The surface this antibody Fv covers on its target, a DUF4298 domain-containing protein from Pasteurellaceae, is mostly helical, with a few loop residues in between. It mixes aromatic and aliphatic side chains with several acidic ones. All the structures and binding outcomes here come from computation, and none has been measured.

The target sequence is: MLSKARLEQITKMEDILNETNDFLAEAEAFLEKWQAFLPKMETLERYYFDGDWREDYAAYEQGEIPPDLPCGVLGEDPVFNASVMQRELAVQWLKLISRILDNNK

The starting Fv is: VH: EVQLVQSGAEVKKPGASVKVSCKASGYTFTDLPIHWVRQAPGQGLEWIGGIRLIHDIIKYRQKFQGRVTMTADTSTSTVYMELSSLRSEDTAVYYCARRSLFRLPGYYTQAIGVWGQGTLVTVSS VL: DVQVTQSPSSLSASVGDRVTITCRSSQSAKDYYGYNQLSWYLHKPGKAPQLLIYEASYRVSGVPDRFSGSGSGTDFTLTISSLQPEDFATYYCMQRRDTRATFGQGTKVEIK

In silico complex, binder last:
């Protein structure tokens, strides 16, 4: 018969395993969402850095955009900020991935 | 480390022009706009203008429109501010400055938080 | 152009006093993300301006917690809860709108 302390430890480890499985399911789902989102982010970045954003910005400044059209995307910073934020998050993911993989040493 | 290093003090006569430089290091020079701000003796801080190299967006405070020109040299990571038709009231310390990149949820600050050391420009007869 | 007005233009206070400085803008400071593009600076002669508060209420790391910012839209406040000897300086609010920026005229905080 195992001691009460050992049985309590087994119960605690079972609870942690259940939490781990729930967490990993969420992580897999989010990975799939981010992968599927990348083409939209690339489209937005191409518009801003290499596309028609500058011409649309000039039209906005000339009052050529209907006043009821949402055009926050024509702000000087929003698309740039989103691009930088994705890059910063990617760096944090690389650090996390490196930490996870390094524990096999 | 982000640094903005400005050119040295200048003494000019009324009617002349001055060109102050601001050399940037420690970040990708073309990513963020550079602002110019001055303070005359006994006066407040005054924004002069800003230059964003992405898309060549240049804005000047209306008071300086027609007298100020901002340019950049990407090969040397340097921004220049030239002020023409100088008057005695243009005597001031001129600062270049850059946006800080402090992180907030889903956001980066747009506040100006990185400053050059300042350049004293004296306009006197 | 955006106009930004600070109040008061100067004040006299003693060490330990609570100091309140207000900033009013002619246009809302809210941006696309809903953040207020309003910041607070400390400026002493011979030094570059020092950013204290960004996006109305967020303290820069290393700035003492006696400094706090509040407000939204067009009306903003900087509060120094217990004034210290090093806090005697001129304070500025600044509203940014894309590349454009506008400083308030400043508030000089002097020892009484």
């Amino acid at each position: 018969m195992l001691s009460k302390a050992r049985l309590e430890q087994i119960t605690k480890m079972e609870d942690i395993l259940n939490e781990t499985n729930d967490f990993l399911a969420e992580a897999e789902a989010f990975l799939e969402k981010w992968q599927a989102f990348l083409p939209k982010m690339e489209t937005l970045e191409r518009y801003y850095f290499d596309g028609d954003w500058r011409e649309d910005y000039a039209a906005y400044e000339q009052g050529e955009i209907p006043p009821d059209l949402p055009c926050g995307v024509l702000g000087e910073d929003p698309v740039f900020n989103a691009s930088v934020m994705q890059r910063e998050l990617a760096v944090q993911w690389l650090k996390l991935i490196s930490r996870i993989l390094d524990n096999n040493k | 480390e982000v640094q903005l290093v400005q050119s040295g003090a200048e003494v000019k006569k009324p009617g002349a022009s001055v060109k102050v430089s601001c050399k940037a290091s420690g970040y990708t020079f073309t990513d963020l706009p550079i602002h110019w701000v001055r303070q005359a003796p006994g006066q407040g801080l005054e924004w002069i203008g800003g230059i964003r190299l992405i898309h060549d967006i240049i804005k000047y405070r209306q008071k300086f429109q027609g007298r100020v020109t901002m340019t950049a040299d990407t090969s040397t990571s340097t921004v220049y501010m030239e002020l023409s038709s100088l008057r005695s009231e243009d005597t001031a310390v001129y600062y270049c400055a850059r946006r800080s990149l402090f992180r907030l949820p889903g956001y980066y600050t747009q506040a100006i938080g990185v400053w050059g050391q300042g350049t004293l420009v004296t306009v006197s007869s | 152009d955006v106009q930004v007005t600070q109040s008061p233009s100067s004040l006299s206070a003693s060490v330990g006093d609570r100091v309140t400085i207000t900033c009013r803008s002619s246009q809302s400071a809210k941006d696309y993300y809903g953040y207020n593009q309003l910041s607070w600076y400390l400026h002493k002669p011979g030094k570059a301006p020092q950013l204290l508060i960004y996006e109305a209420s967020y303290r820069v790391s290393g700035v003492p917690d006696r400094f706090s910012g509040s407000g939204s839209g067009t009306d903003f406040t900087l509060t120094i809860s217990s004034l210290q000897p090093e806090d005697f300086a001129t304070y500025y609010c600044m509203q940014r709108r894309d590349t454009r920026a506008t400083f308030g005229q400043g508030t000089k905080v002097e020892i009484k």

Numbering runs sequentially along each chain. Binder residues carry a VH or VL prefix, and unprefixed residues are the target's. At the start, VH D31 and VH L32 lie against F80, while CDR-H2 covers Y48, W53, R54 and Y57. CDR-H3 reaches V84 and M85, and CDR-L1 rests on G72 and P78. The acidic pair E76 and D77 is met by both chains. Each round is compared with the parent sequence, meaning the best design so far.

We begin with VH L32→G in CDR-H1, a variant predicted to gain affinity. The leucine rests against F80, which the glycine only grazes. Elsewhere, VH R99 gives up its salt bridge to D77 and its hydrogen bond to N81. Lost contacts do not readily explain a gain, though the extra room may ease an awkward arrangement involving that arginine. The glycine enters the parent sequence.

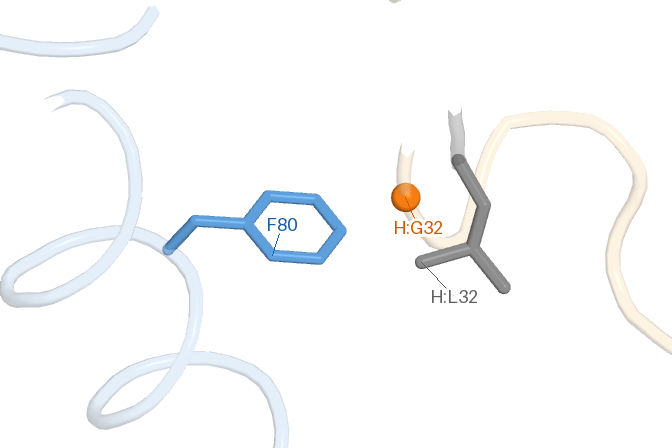
VH L32→G is shown beside F80, with the old side chain in gray, the new residue in orange and the target in blue. Each close-up shows one of several predicted models, with close polar atoms joined by dashes; only those that persist from model to model count as bonds in the text.

Next comes VH R99→L + VH Y107→R, both in CDR-H3, and the modelled binder outperforms the parent sequence. VH R99 has no persistent partner by now, and the leucine replacing it just brushes D77. VH position 107 skims M85 with either side chain.

The larger changes are in other residues. VH L101 settles against V84, VL Y32 against P70 and VL Y33 against G72, while VH I54 leaves F49 and VH R103 and VH Y108 lose their polar links to E88. Removing a charge that no longer pairs with the target may let the loops seat better, but we cannot apportion credit between the mutations. Both are carried forward.

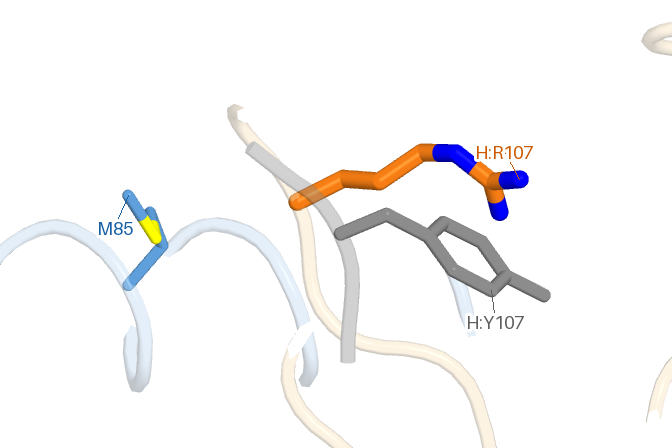
VH Y107→R is shown next to M85.

If the binder acquires VL D98→Y, the complex is expected to be less stable. This CDR-L3 aspartate lies against E76 and hydrogen-bonds to its backbone, despite the nearby negative charges of E76 and D77. Tyrosine removes that repulsion, touches Y57, Y60 and E76, and hydrogen-bonds to Y60, but it forfeits the backbone bond. VH R52 gains hydrogen bonds to Y48 and the E76 backbone, while VH I57 comes off E76 and VH Q110 off D77. Perhaps the ring disturbs the fit around the acidic pair. The aspartate stays.

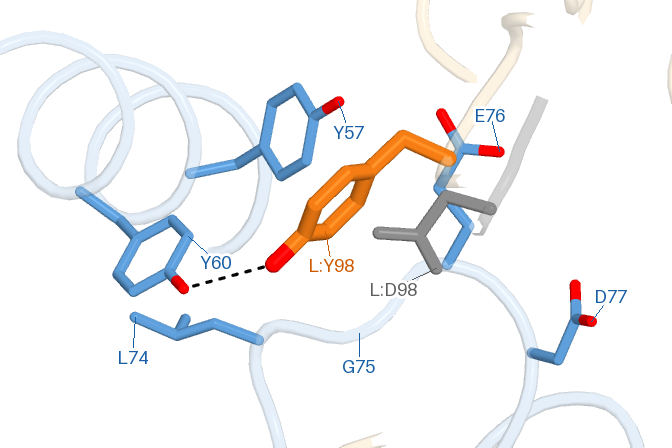
VL D98→Y is shown among Y57, Y60, E76 and D77.

What VL Y32→F does to predicted binding is leave it as it is. Either ring sits in CDR-L1 against P70 and G72, which suggests that the aromatic surface makes this contact and the hydroxyl adds little. The parent sequence keeps its tyrosine.

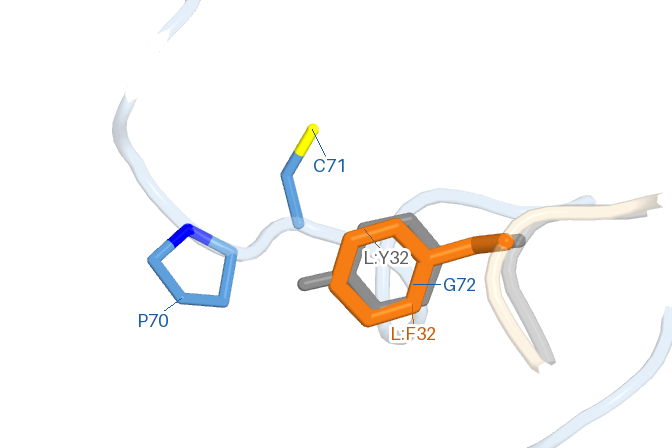
VL Y32→F is shown with P70, C71 and G72.

The VH D31→E variant keeps its modelled affinity. The aspartate in CDR-H1 leans on F80, whereas the longer glutamate makes only glancing contact. Neither acid has a charged partner on the target here, and loosening this contact seems to cost little. The mutation is not retained.

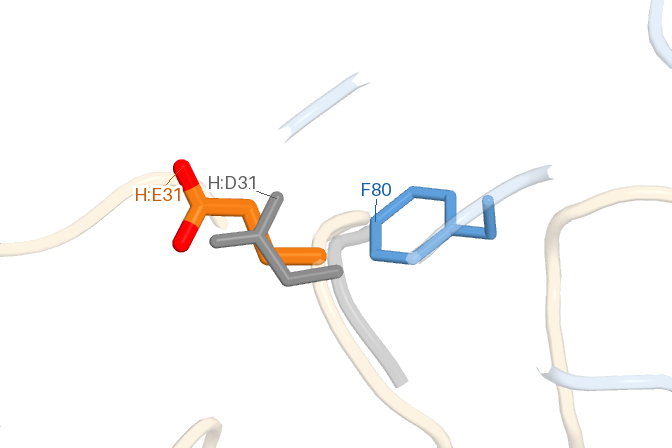
VH D31→E is shown beside F80.

With VH Y108→F, the binder is predicted to perform like the parent sequence. This CDR-H3 residue still hydrogen-bonds to N81 through its own backbone and still covers N81, V84 and M85, none of which requires a hydroxyl. The phenylalanine also reaches E88, and VH R103 regains its salt bridge there, without a net benefit. Tyrosine remains.

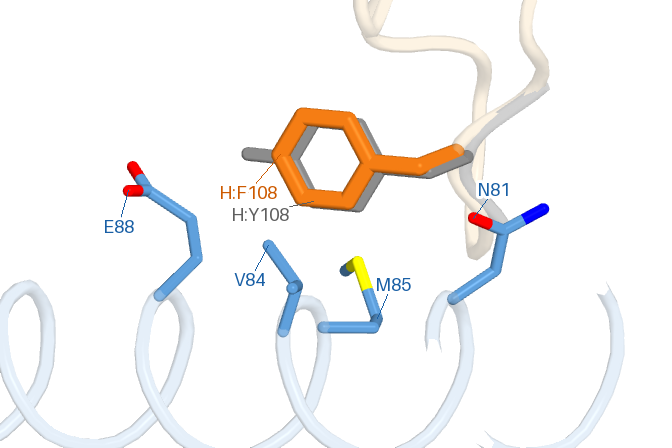
VH Y108→F is shown against N81, V84, M85 and E88.

Given VH I57→V + VH L101→W, the computed complex becomes less stable. In CDR-H2, the isoleucine spans W53, R54, Y57 and E76, but the shorter valine reaches only Y57. In CDR-H3, tryptophan trades the leucine's contact with V84 for one with F80 and a hydrogen bond to N81. VH I54 also shifts from Y48 to F49, and VH Y108 no longer nestles against N81. Either thinner packing or a bulky indole could be responsible, and this round alone cannot separate them. Neither is kept.

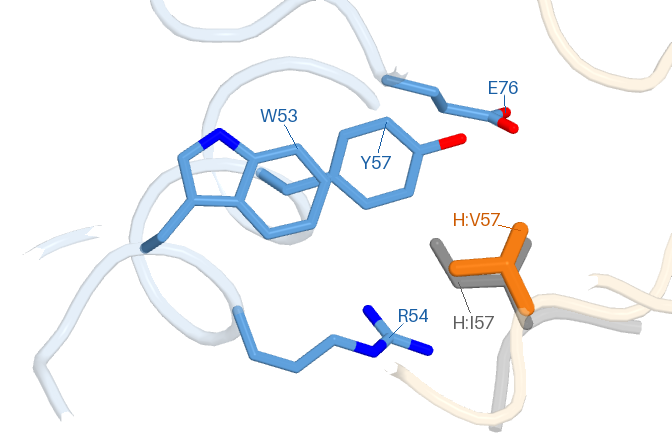
VH I57→V is shown with W53, R54, Y57 and E76.

The effect of VH G106→D is to weaken predicted binding. Both residues make only marginal contact with M85, so the contacts offer no explanation. Glycine may allow a CDR-H3 conformation that aspartate disfavors, or a carboxylate may be poorly suited to the neighborhood of a methionine. The glycine stays.

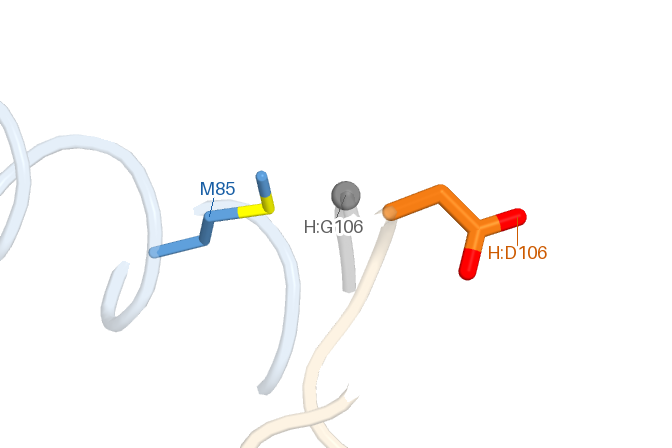
VH G106→D is shown near M85.

The VH G32→L variant, which restores the starting residue, gains affinity in the prediction. Glycine has no lasting contact in this parent sequence, and leucine puts a hydrophobic side chain back against F80. The opposite mutation was favored earlier, but the binder has since acquired VH L99 and VH R107. The preference therefore depends on CDR-H3, possibly because VH L32 and the old VH R99 accommodated each other poorly. Leucine joins the parent sequence.

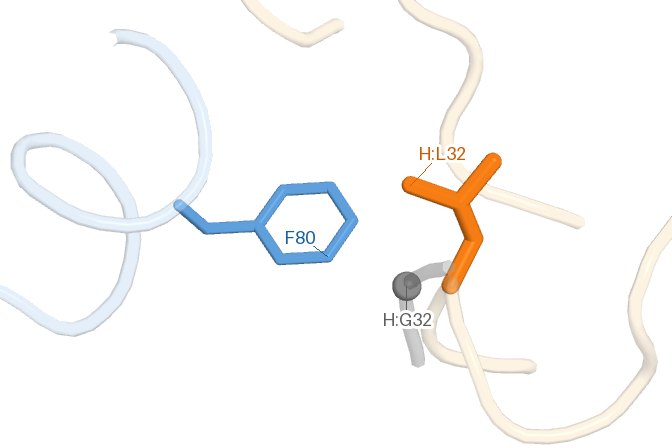
VH G32→L is shown beside F80.

Carrying VH L101→V, the modelled binder underperforms the parent sequence. The leucine now bridges F80 and V84, a helical turn apart. Valine only skirts F80 and N81, and VH R103 loses its contact with M85 as well. The shorter, beta-branched side chain probably cannot fill this hydrophobic patch, and leucine is kept.

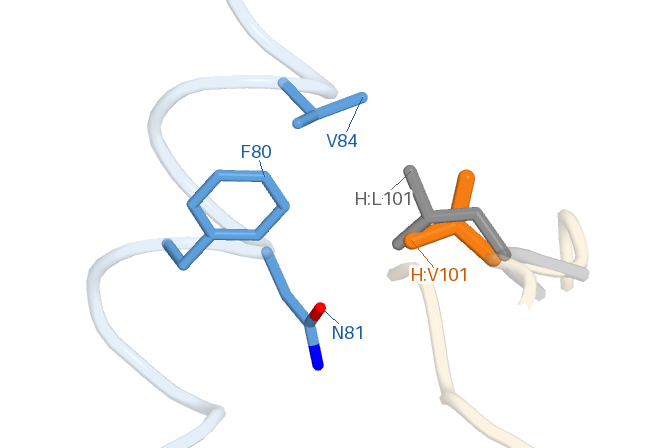
VH L101→V is shown with F80, N81 and V84.

Should the binder take on VH D31→L, the complex is expected to be as stable as before. Leucine lies against F80 just as aspartate does. A hydrophobic residue might seem the better partner for a phenyl ring, but this result and the glutamate one together suggest a tolerant, perhaps partly exposed position. The parent sequence is unchanged.

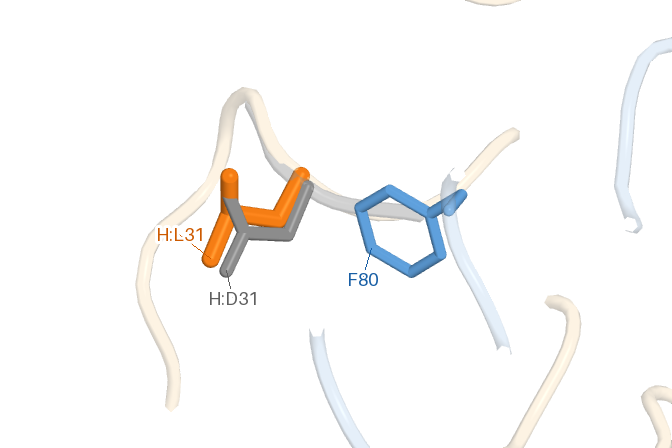
VH D31→L is shown next to F80.

What VH R52→K + VH Y108→I does is leave computed binding about where it was. The CDR-H2 arginine forms salt bridges with E76 and D77. Lysine keeps the one to E76 and hydrogen-bonds to Y48 and the E76 backbone. The isoleucine preserves the backbone bond to N81 and the cover over N81, V84 and M85, but not E88. Meanwhile, VH I54 moves from Y48 and F80 to F49. An aromatic ring seems unnecessary at VH position 108, although the mutations could be offsetting each other. Neither is carried forward.

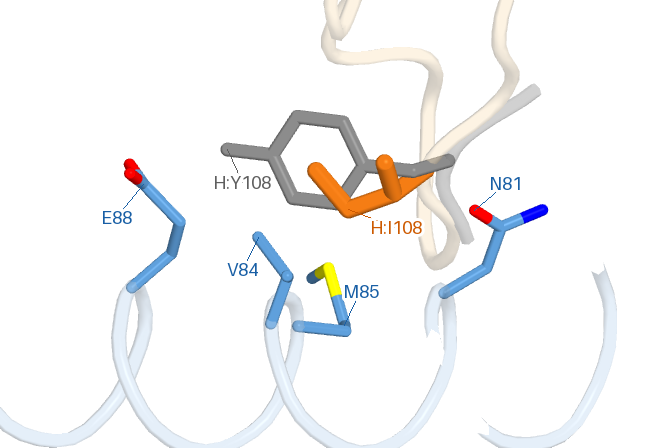
VH Y108→I is shown against N81, V84, M85 and E88.

The VL D98→G variant holds its predicted affinity. Glycine scarcely reaches E76, giving up the backbone hydrogen bond but also shedding the charge repulsion, and these effects may cancel. Since the aspartate is dispensable, the earlier loss with tyrosine more likely reflects the added bulk. The parent sequence stands.

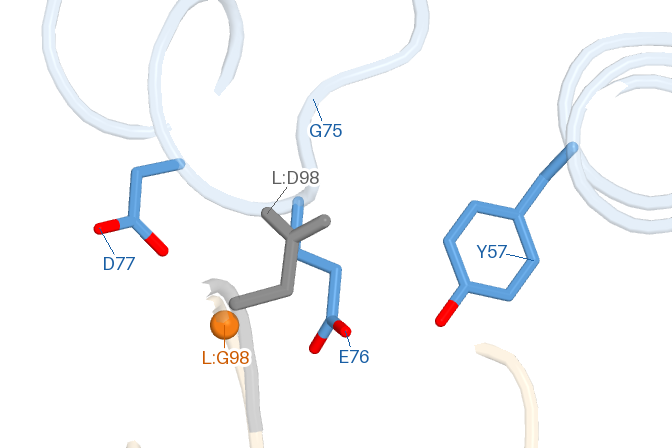
VL D98→G is shown with Y57, G75, E76 and D77.

With VH R52→G, the modelled binder performs much like the parent sequence. The salt bridges to E76 and D77 disappear, glycine makes no sustained contact, and VH I54 picks up F49. The ion pairs may earn little more than it costs to desolvate them, which would also fit the tolerance of lysine. The arginine remains.

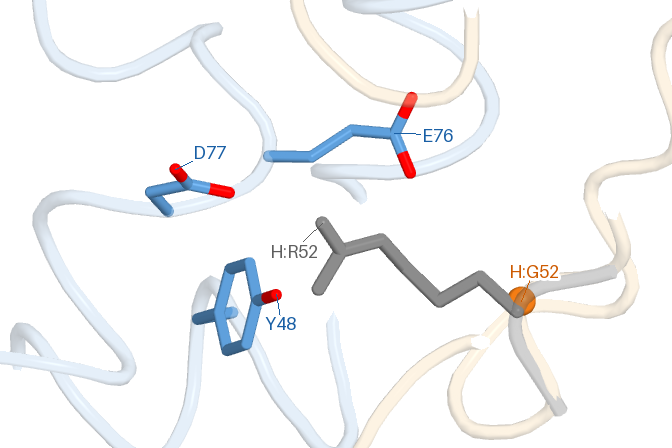
VH R52→G is shown with Y48, E76 and D77.

Assuming the binder acquires VH I57→V + VL Y33→F, the complex is predicted to be about as stable as before. Valine again touches only Y57. In CDR-L1, phenylalanine stays against G72 and P78 but cannot make the tyrosine's hydrogen bonds to the backbone of G72 and V73. Both trims appear tolerable. That points toward VH L101→W as the cause of the earlier paired loss, though the background differs and tryptophan was never tried alone. Neither mutation is adopted.

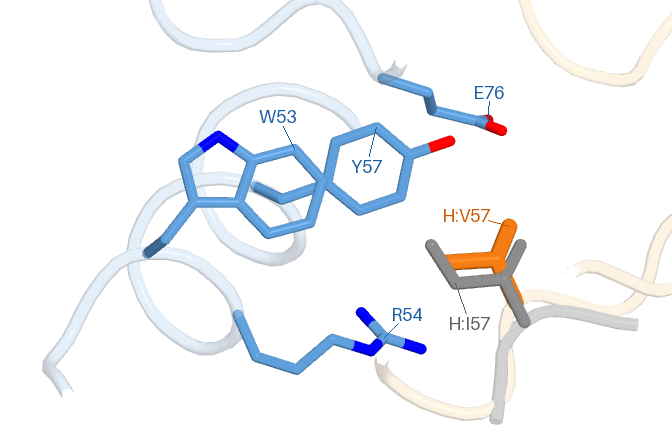
VH I57→V is shown among W53, R54, Y57 and E76.

The best design overall is the parent sequence established by VH G32→L. It differs from the start only by VH R99→L + VH Y107→R, yet its predicted binding is far better, and its interface is modelled with confidence.

Its sequence is: VH: EVQLVQSGAEVKKPGASVKVSCKASGYTFTDLPIHWVRQAPGQGLEWIGGIRLIHDIIKYRQKFQGRVTMTADTSTSTVYMELSSLRSEDTAVYYCARLSLFRLPGRYTQAIGVWGQGTLVTVSS VL: DVQVTQSPSSLSASVGDRVTITCRSSQSAKDYYGYNQLSWYLHKPGKAPQLLIYEASYRVSGVPDRFSGSGSGTDFTLTISSLQPEDFATYYCMQRRDTRATFGQGTKVEIK

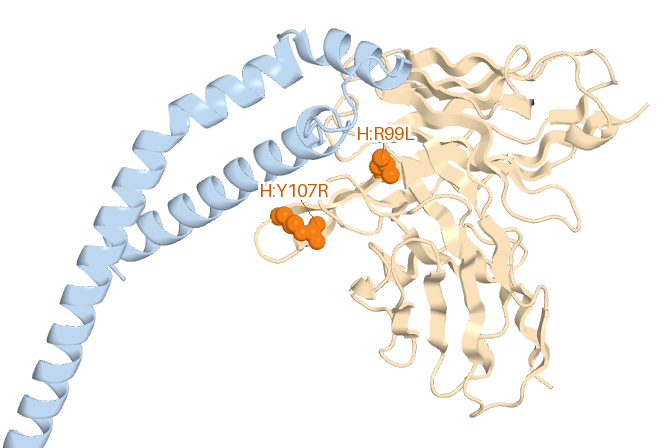
The whole final complex is shown with the target in pale blue, the binder in pale orange and the side chains that differ from the start as orange spheres.

For this target, the predictions favor well-fitted aliphatic side chains on the helical face bearing F80 and V84. That means VH L101 spanning both and VH L32 against F80, the latter in the company of VH L99 and VH R107, whose benefit is known only as a pair. Next to them, VH position 108 covers N81, V84 and M85 and accepts tyrosine or phenylalanine, and apparently isoleucine. The CDR-L1 rings lie over P70, G72 and P78 and seem not to need their hydroxyls.

The modelled interface also rests on VH H55 against Y48, W53 and R54, on VH K59 paired with E61, and on VL R96 and VL T99 at D77 and E76, although no mutation tests these. VH positions 31 and 52 are permissive, so a visible contact, even a salt bridge, need not add to predicted affinity. The predictions disfavor shortening VH L101 to valine, probably also enlarging it to tryptophan, replacing VH G106 with aspartate, and placing a bulky tyrosine at VL position 98 beside the acidic pair.